# Reading a nanobody interface with a glycolipid transfer protein domain

The target, a glycolipid transfer protein domain-containing protein from Rhizoctonia solani: MSNFIQSLKKSFVDVPVTEDGVDTASFLEASEGLVELFQHFNATAFAPVKNDLTTNIGKVRTRLTSHPTESVTLEKLIEKEKKEKKQPATEGLMWLLRGLSFTGKALQHCQADKTAEIADGFNSSYTQTLQPHHGILVKGVFSLAMKACPYRKDFYEKIGSPPDDQLNAWLGALDAIVARMDVFYKAGGYGEVYKPKK

The starting nanobody: QVQLVESGGGLVQPGGSLRLSCAASGFTLENYTDSWVRQAPGEGFEWVSSILNDDLTADGDSAKGRFTTSRDDAKNTLYLQMSNLQPEDTGVYYCATVSLDAISSDIFSWGQGTQVTVSS

The predicted pose of the binder on its target:
Amino acid sequence: MSNFIQSLKKSFVDVPVTEDGVDTASFLEASEGLVELFQHFNATAFAPVKNDLTTNIGKVRTRLTSHPTESVTLEKLIEKEKKEKKQPATEGLMWLLRGLSFTGKALQHCQADKTAEIADGFNSSYTQTLQPHHGILVKGVFSLAMKACPYRKDFYEKIGSPPDDQLNAWLGALDAIVARMDVFYKAGGYGEVYKPKK
Amino acid sequence: QVQLVESGGGLVQPGGSLRLSCAASGFTLENYTDSWVRQAPGEGFEWVSSILNDDLTADGDSAKGRFTTSRDDAKNTLYLQMSNLQPEDTGVYYCATVSLDAISSDIFSWGQGTQVTVSS
Repeated sequence: MSNFIQSLKKSFVDVPVTEDGVDTASFLEASEGLVELFQHFNATAFAPVKNDLTTNIGKVRTRLTSHPTESVTLEKLIEKEKKEKKQPATEGLMWLLRGLSFTGKALQHCQADKTAEIADGFNSSYTQTLQPHHGILVKGVFSLAMKACPYRKDFYEKIGSPPDDQLNAWLGALDAIVARMDVFYKAGGYGEVYKPKK
Repeated sequence: QVQLVESGGGLVQPGGSLRLSCAASGFTLENYTDSWVRQAPGEGFEWVSSILNDDLTADGDSAKGRFTTSRDDAKNTLYLQMSNLQPEDTGVYYCATVSLDAISSDIFSWGQGTQVTVSS
């Protein structure tokens, strides 16, 4: 039986990134693949995270579908939507990148520290990614999610114990895309993905 | 109509105990993330605790070891059992809920609060 990485329809490693930008369709497909990780978590406790990712994928896909030639890359999508009265896909993409980074950095933490439990990874990534953008009651939602995390051993077994090189390549590709997009958002005044904790 | 009503606040001496209640009407608490928050005089809101629809609870730093959050689904009521109360626990205590199906960060419902005063 293949592991989670091998079973992906689209890996972040295979998302085209050129001088023109990150391929929108490939990025969305890869993002949907990451959402499938949440099938291994407590459904009720993680529903807000999973639903947030799914909704924001939908916002970007709606723009891609309605304006396909203008939206071939994420950067072009953002630039063209800026010219309109409202920017739902630009805002949705910003939150999608934050949520993907939240998940990716949690697993990177677990890859870097083999003694870390899944909850340790998410606690670390929450402070780096989502916490600066959330209000008081969302702290409760995330605290409950942290307590509902599977044990490391059980989670890794459920995803088929992918070799470190496969998992790290996938996580690294995601991290590179997020970092690129943060630079793009900031430079163009579209917002930001990373925000220093204050 | 959706409503949360807190009760059980009052004046208590340091070291004392109180049990707060939050009765919900118009919706079922079991389907939400239910929380206690508080506001001390002249300060912002502080998250106290949250409970999901089973034994899963989480506490803020100030509540750990002293406060216990529970829910009675038959009575559709959220509880906060507070012990070893200190003057810094003085404030207005609110119950609030967030929908599990909502993506927005909006609070689904928020009560009017009950006053807790810890004073010798």

The site was mostly helical, comprising target residues between Thr44 and Lys59, Trp95, and the stretch from His133 to Ala148. The binder's CDR2 lay near target Thr44, Leu144 and Lys147, its CDR3 reached target Asp52 and Leu137, and its framework Trp47 and Trp110 covered target Ile136 and Leu137, respectively.

All structures and effects on binding were computed, not measured. Numbering runs sequentially along each chain, without an antibody scheme. Each trial altered the baseline, the best design up to that point.

## Trial 1: Ser104 to Glu, Phe108 to Gly

These CDR3 substitutions were predicted to strengthen binding and became the baseline. Neither old residue had held a steady contact. The longer Glu104 reached target Trp95 and hydrogen-bonded to target Asn56, though it also lay against the like-charged target Asp52. Gly108 only grazed target Leu137, while binder Ile103 gained target Phe142 and binder Trp110 gained target Ile136. The added contacts may have outweighed the repulsion.

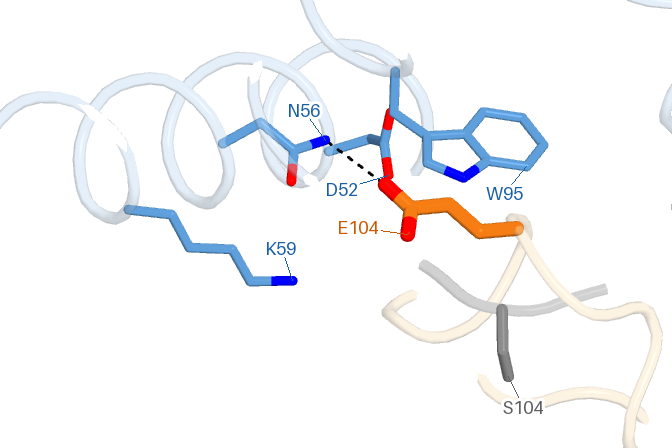
Ser104 to Glu by target Asp52, Asn56, Lys59 and Trp95, with the old binder overlaid on the new pose (old side chain gray, new orange, target blue). These views use one predicted model apiece and draw its polar contacts as dashes; the text goes by what most predictions agree on, which may be fewer bonds.

## Trial 2: Leu52 to Asn, Val98 to Leu, Ser99 to Asp

Predicted affinity rose, and all three substitutions were carried forward. Leu98 extended valine's contact with target Leu137 to Val138, a plausible fit between nonpolar side chains. Binder Asn52 only brushed target Thr44 and Ala45, where leucine had rested, but nearby binder Asp54 gained a hydrogen bond to that threonine. Position 99 had no steady partner before or after.

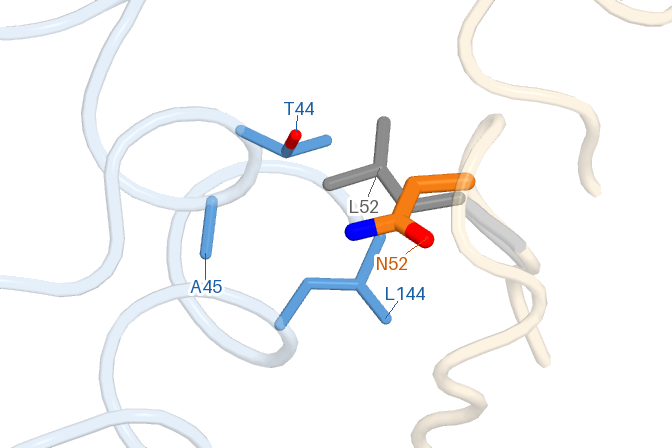
Leu52 to Asn beside target Thr44, Ala45 and Leu144.

## Trial 3: Asp34 to Asn, Asn53 to Gln, Leu100 to Ala

Predicted binding was stronger, making this the new baseline. The longer Gln53 settled against target Thr44, which asparagine had only skimmed. However, Ala100 gave up leucine's contact with target Pro48, and position 34 still had no steady partner, so the contacts explained the gain only partly.

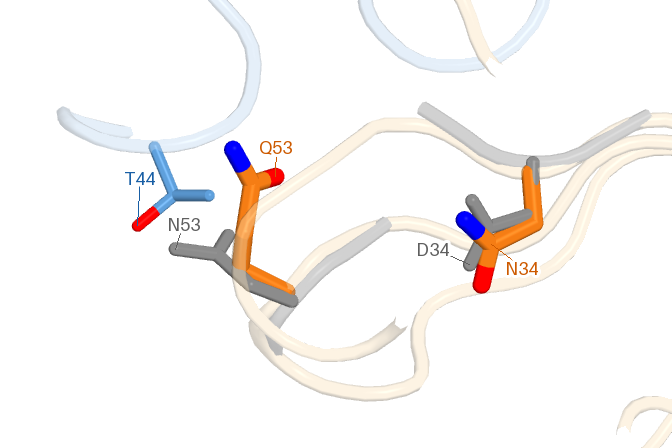
Asn53 to Gln and Asp34 to Asn, shown with target Thr44.

## Trial 4: Ile51 to Val, Leu98 to Arg

This pair was predicted to weaken binding and was dropped. Arg98 retained leucine's partners and added target Val141, but brought a charge to a nonpolar patch. Binder Thr33 lost target Val141, and binder Ile103 lost target Val138 and Phe142, suggesting that arginine disturbed its neighbours. Position 51 remained in marginal contact with target Leu144.

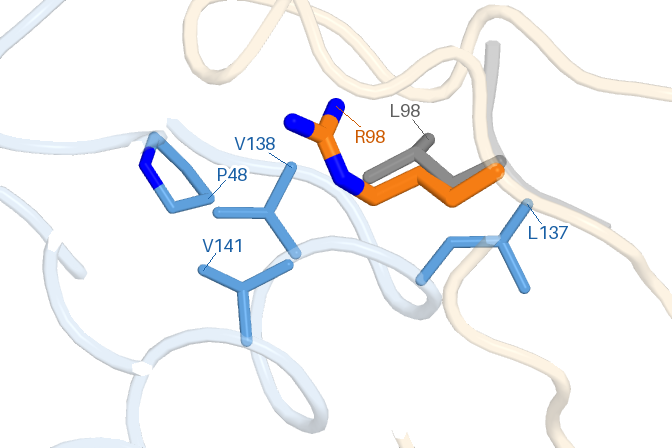
Leu98 to Arg among target Pro48, Leu137, Val138 and Val141.

## Trial 5: Glu30 to Ser, Asn52 to Asp, Asp54 to Gly

Predicted affinity fell, so the baseline stood. Lacking a side chain, Gly54 lost the hydrogen bond and close contact with target Thr44, a likely cost. Binder Asp52 kept asparagine's faint contacts while adding a charge, and position 30 made no steady contact either way.

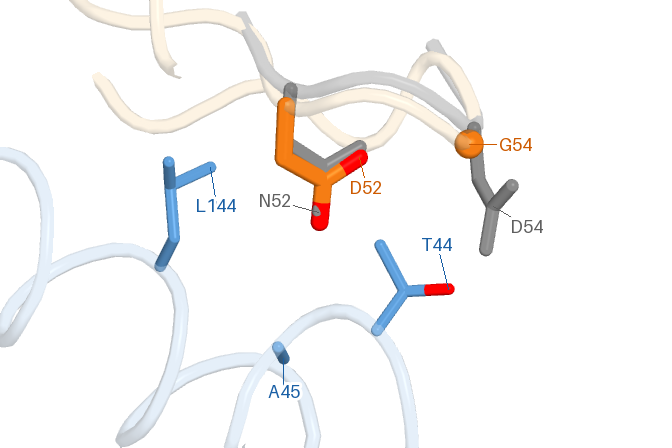
Asn52 to Asp and Asp54 to Gly near target Thr44, Ala45 and Leu144.

## Trial 6: Ser35 to Gly, Ala58 to Gly, Leu98 to Ser

Predicted binding was far weaker, and the set was discarded. Every substitution removed bulk. Ser98 no longer covered target Leu137 and Val138, Gly58 lost alanine's fit against target Ser143 and Leu144, and Gly35 lost a light touch on target Leu137. Together they probably left the nonpolar surface poorly filled.

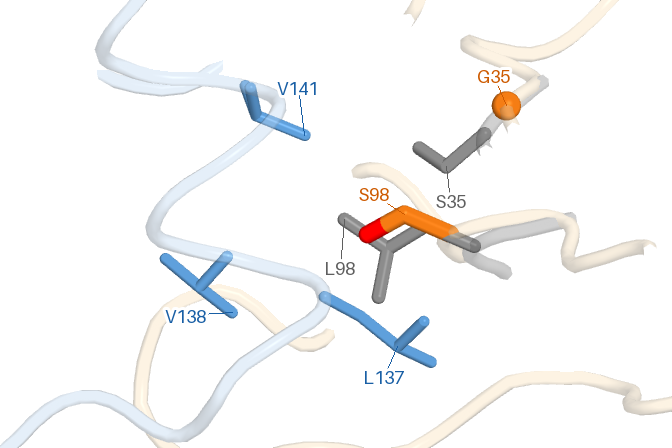
Leu98 to Ser and Ser35 to Gly by target Leu137, Val138 and Val141.

## Trial 7: Thr33 to Ile, Asn52 to Thr, Glu104 to Asp

Predicted affinity dropped sharply, leaving the baseline in place. Ile33 added target Pro48 and Leu144 to its contact with Val141, and Thr52 sat more firmly against target Thr44 and Leu144. The shorter Asp104 kept target Asn56 and Trp95, but no longer rested on target Asp52, whose charge remained close. These contacts did not account for so large a loss.

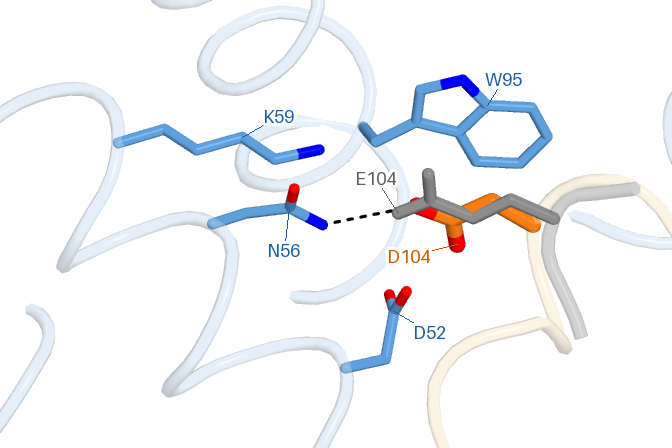
Glu104 to Asp beside target Asp52, Asn56, Lys59 and Trp95.

## Trial 8: Asn52 to Ser, Ala58 to Leu, Ile103 to Val

This combination was predicted to weaken binding greatly and was rejected. The smaller Val103 lost target Pro48, and Ser52 drew away from target Thr44 and Ala45. Leu58 added target Lys147, but binder Trp47 lost target Ser143 and binder Ser50 lost target Gly140. The extra bulk at 58 may have pushed these neighbours off the helix.

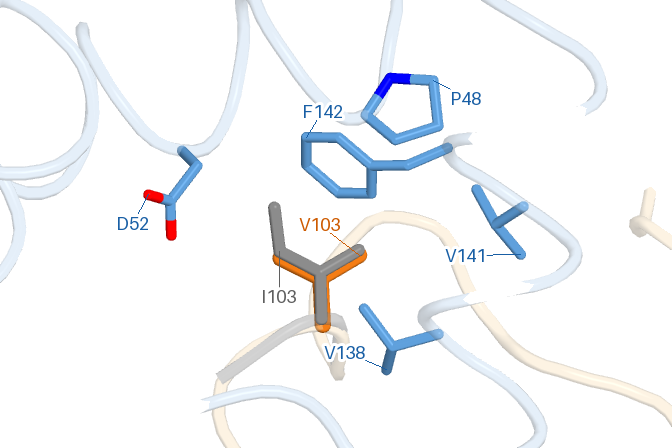
Ile103 to Val with target Pro48, Asp52, Val138, Val141 and Phe142.

## Trial 9: Thr57 to Ile, Leu98 to Lys, Gly108 to Asn

The variant had much weaker predicted binding and was set aside. Ile57 kept the backbone hydrogen bond to target Lys147. Lys98 put a charge by leucine's nonpolar partners, and Asn108 pressed closer to target Leu137. Binder Asp106 lost its hydrogen bonds to the backbone of target Ile136 and Leu137, a possible cost that a new salt bridge from binder Glu104 to target Lys59 did not offset.

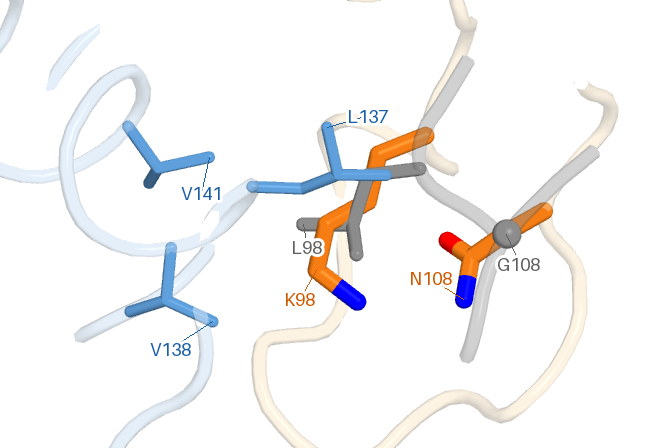
Leu98 to Lys and Gly108 to Asn near target Leu137, Val138 and Val141.

## Trial 10: Leu56 to Asn, Ala58 to Glu, Ile103 to Val

Predicted affinity fell steeply, and the baseline was kept. The variant could not be placed reliably on the target, so its contacts were unknown. Binder Leu56 had lain against target Leu144 and Lys147, and binder Ala58 against target Ser143 and Leu144. Polar replacements may have suited that leucine poorly.

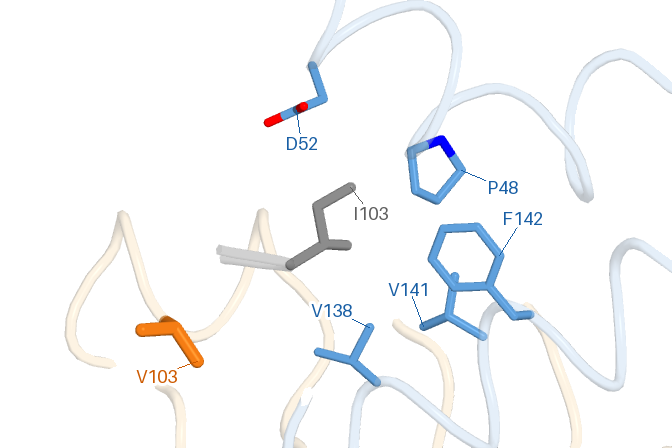
Ile103 to Val, overlaid on the earlier design's pose, with target Pro48, Asp52, Val138, Val141 and Phe142.

## Trial 11: Asp54 to Asn, Ile103 to Leu, Asp106 to His

These substitutions made predicted binding far weaker and were not kept. Asn54 preserved the hydrogen bond to target Thr44, while Leu103 lost target Phe142 and gained a backbone hydrogen bond to target His134. His106 held no steady contact, whereas aspartate had hydrogen-bonded to the backbone of target Ile136, Leu137 and Val138. A carboxylate suits the exposed amides at the start of a helix, so losing it was a likely cause.

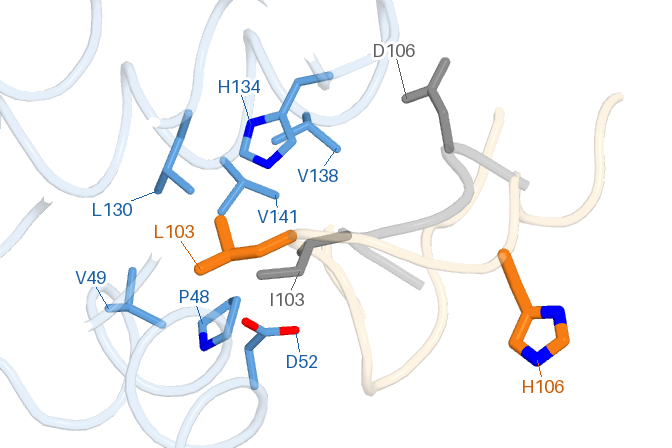
Ile103 to Leu and Asp106 to His near target Pro48, Asp52, His134 and Val138.

## Trial 12: Asn52 to Asp, Asp101 to Asn, Ile103 to Arg

A large fall in predicted affinity ruled this set out. Arg103 formed a salt bridge with target Asp52, and Asn101 gained a hydrogen bond to target Asn51. Yet isoleucine's contacts with target Pro48, Val138 and Phe142 vanished, as did binder Glu104's bond to target Asn56. Binder Asp52 only grazed target Leu144. The new polar pairs apparently could not replace what was lost.

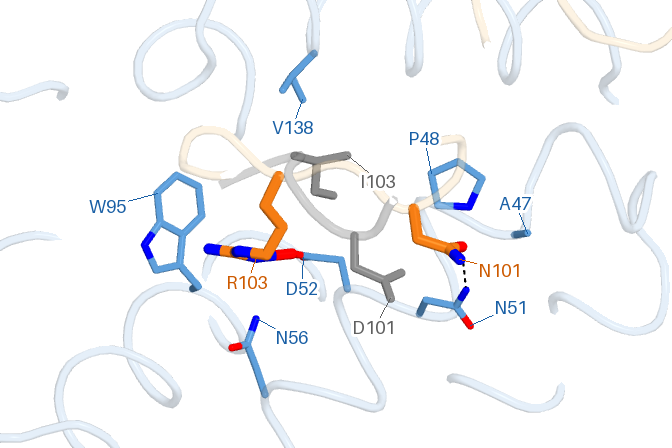
Ile103 to Arg and Asp101 to Asn around target Pro48, Asn51, Asp52 and Trp95.

## Trial 13: Thr57 to Asn, Ala58 to Ile, Gly108 to Asn

Predicted binding was weaker, and the baseline held. Asn57 retained the backbone bond to target Lys147, and the bulkier Ile58 also reached that lysine. Asn108 again met target Leu137 while binder Asp106 lost its bond to target Ile136. The echo of trial 9 suggested that a side chain at 108 could unsettle the aspartate.

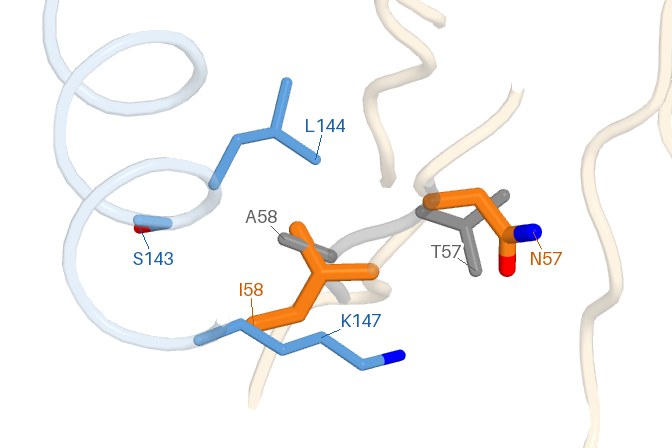
Ala58 to Ile and Thr57 to Asn against target Ser143, Leu144 and Lys147.

## Trial 14: Ala96 to Pro, Ile103 to Glu, Glu104 to Gln

The trio was predicted to weaken binding markedly and went no further. Pro96 stayed on target Leu137, and Gln104 replaced repulsion with a hydrogen bond to target Asp52. Glu103, however, brought a negative charge back beside that aspartate and lost isoleucine's nonpolar partners, probably the heavier cost.

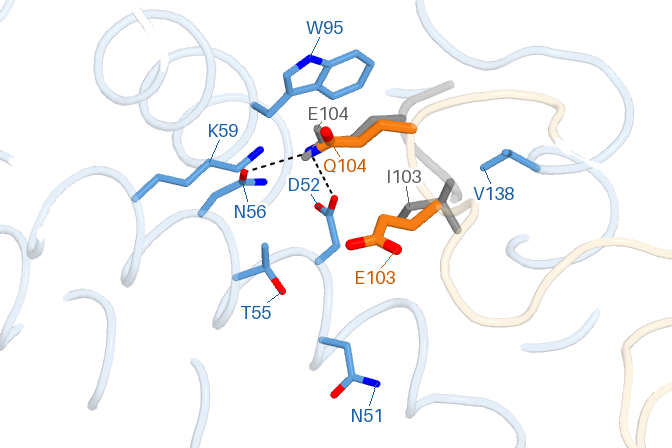
Ile103 to Glu and Glu104 to Gln near target Asp52, Asn56, Trp95 and Val138.

## Trial 15: Asp54 to Lys, Ile103 to Arg, Glu104 to Asn

Predicted affinity was much lower, so the variant was dropped. Lys54 touched target Thr44 without a hydrogen bond, Arg103 traded isoleucine's partners for target Thr55, and Asn104 held no steady contact. The tip of CDR3 appeared to have lost most of its grip.

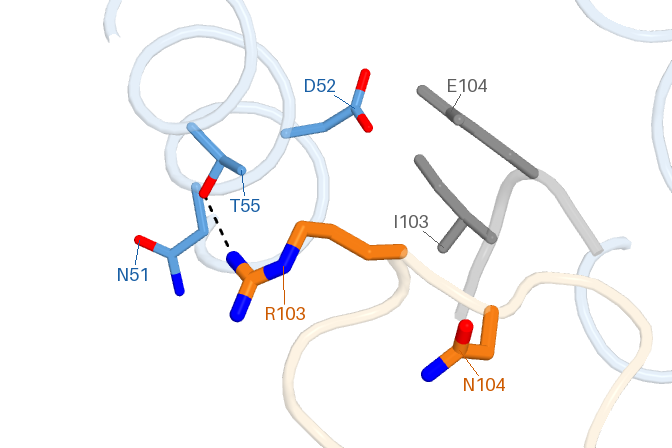
Ile103 to Arg and Glu104 to Asn by target Asn51, Asp52 and Thr55, with the old binder overlaid on the new pose.

## Trial 16: Thr33 to Ser, Asp101 to Pro

Predicted binding weakened, and neither substitution was kept. Without threonine's methyl group, Ser33 only brushed target Val141. Pro101 lost a faint contact with target Asn51 and may have constrained the loop, where binder Asp106 shifted its side-chain contact from target Val138 to Ile136.

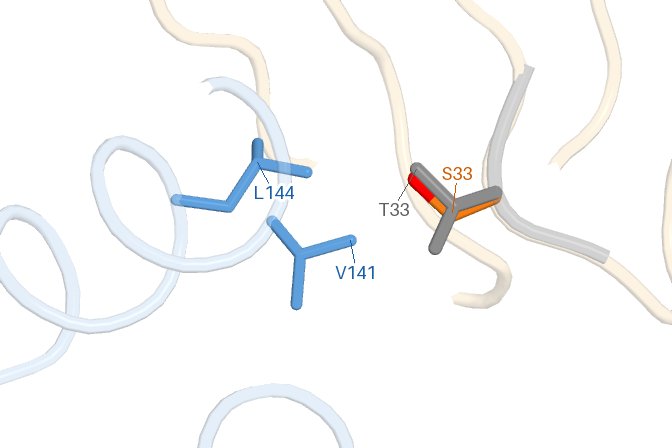
Thr33 to Ser beside target Val141 and Leu144.

## Trial 17: Asn52 to Arg, Ala58 to Gly

Predicted affinity fell a long way, and the baseline remained. Arg52 lay firmly against target Thr44, Ala45 and Leu144, which asparagine had only skimmed, while Gly58 lost alanine's close fit. Binder Ser50 and Gln53 lost contacts, and binder Thr57 lost its bond to target Lys147, suggesting that CDR2 had been displaced.

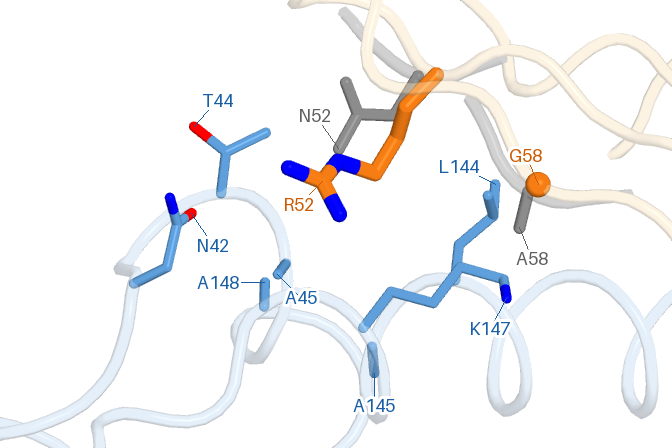
Asn52 to Arg and Ala58 to Gly near target Thr44, Ala45, Leu144 and Lys147.

## The best design and what the target wants

The best design came from trial 3 and carried all the substitutions of the first three trials: QVQLVESGGGLVQPGGSLRLSCAASGFTLENYTNSWVRQAPGEGFEWVSSINQDDLTADGDSAKGRFTTSRDDAKNTLYLQMSNLQPEDTGVYYCATLDADAIESDIGSWGQGTQVTVSS

Its interface was modelled with confidence, and its predicted binding was far stronger than the starting nanobody's.

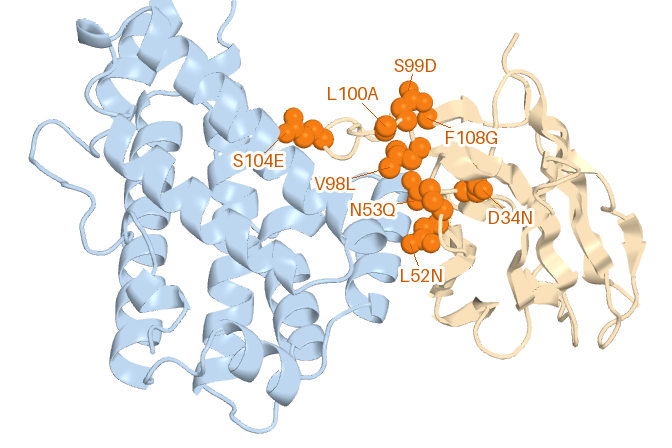
The final complex, with the target pale blue, the binder pale orange and side chains differing from the start as orange spheres.

Because substitutions always came in groups, each positional preference was an inference. The predictions favored nonpolar cover for target Ile136, Leu137 and Val138, supplied by binder Val37, Trp47, Ala96, Leu98 and Trp110. Binder Ile103 bridged target Pro48, Val138 and Phe142, and even valine or leucine there appeared only in much poorer variants. Along the rest of the helix, the predictions favored binder Thr33 against target Val141, Leu56 against target Leu144, and a small Ala58, with glycine and larger residues alike faring worse.

The favored polar anchors were binder Asp106 on the backbone of target Ile136 to Val138, Glu104 reaching target Asn56 and Trp95, Asp54 and Gln53 at target Thr44, and the backbone of position 57 at target Lys147. The predictions argued against charges at binder positions 98 and 103, against replacing binder Asn52, and against crowding Asp106 from position 108, where glycine was favored. New contacts, even salt bridges, tended not to raise predicted affinity when they came at the expense of this arrangement.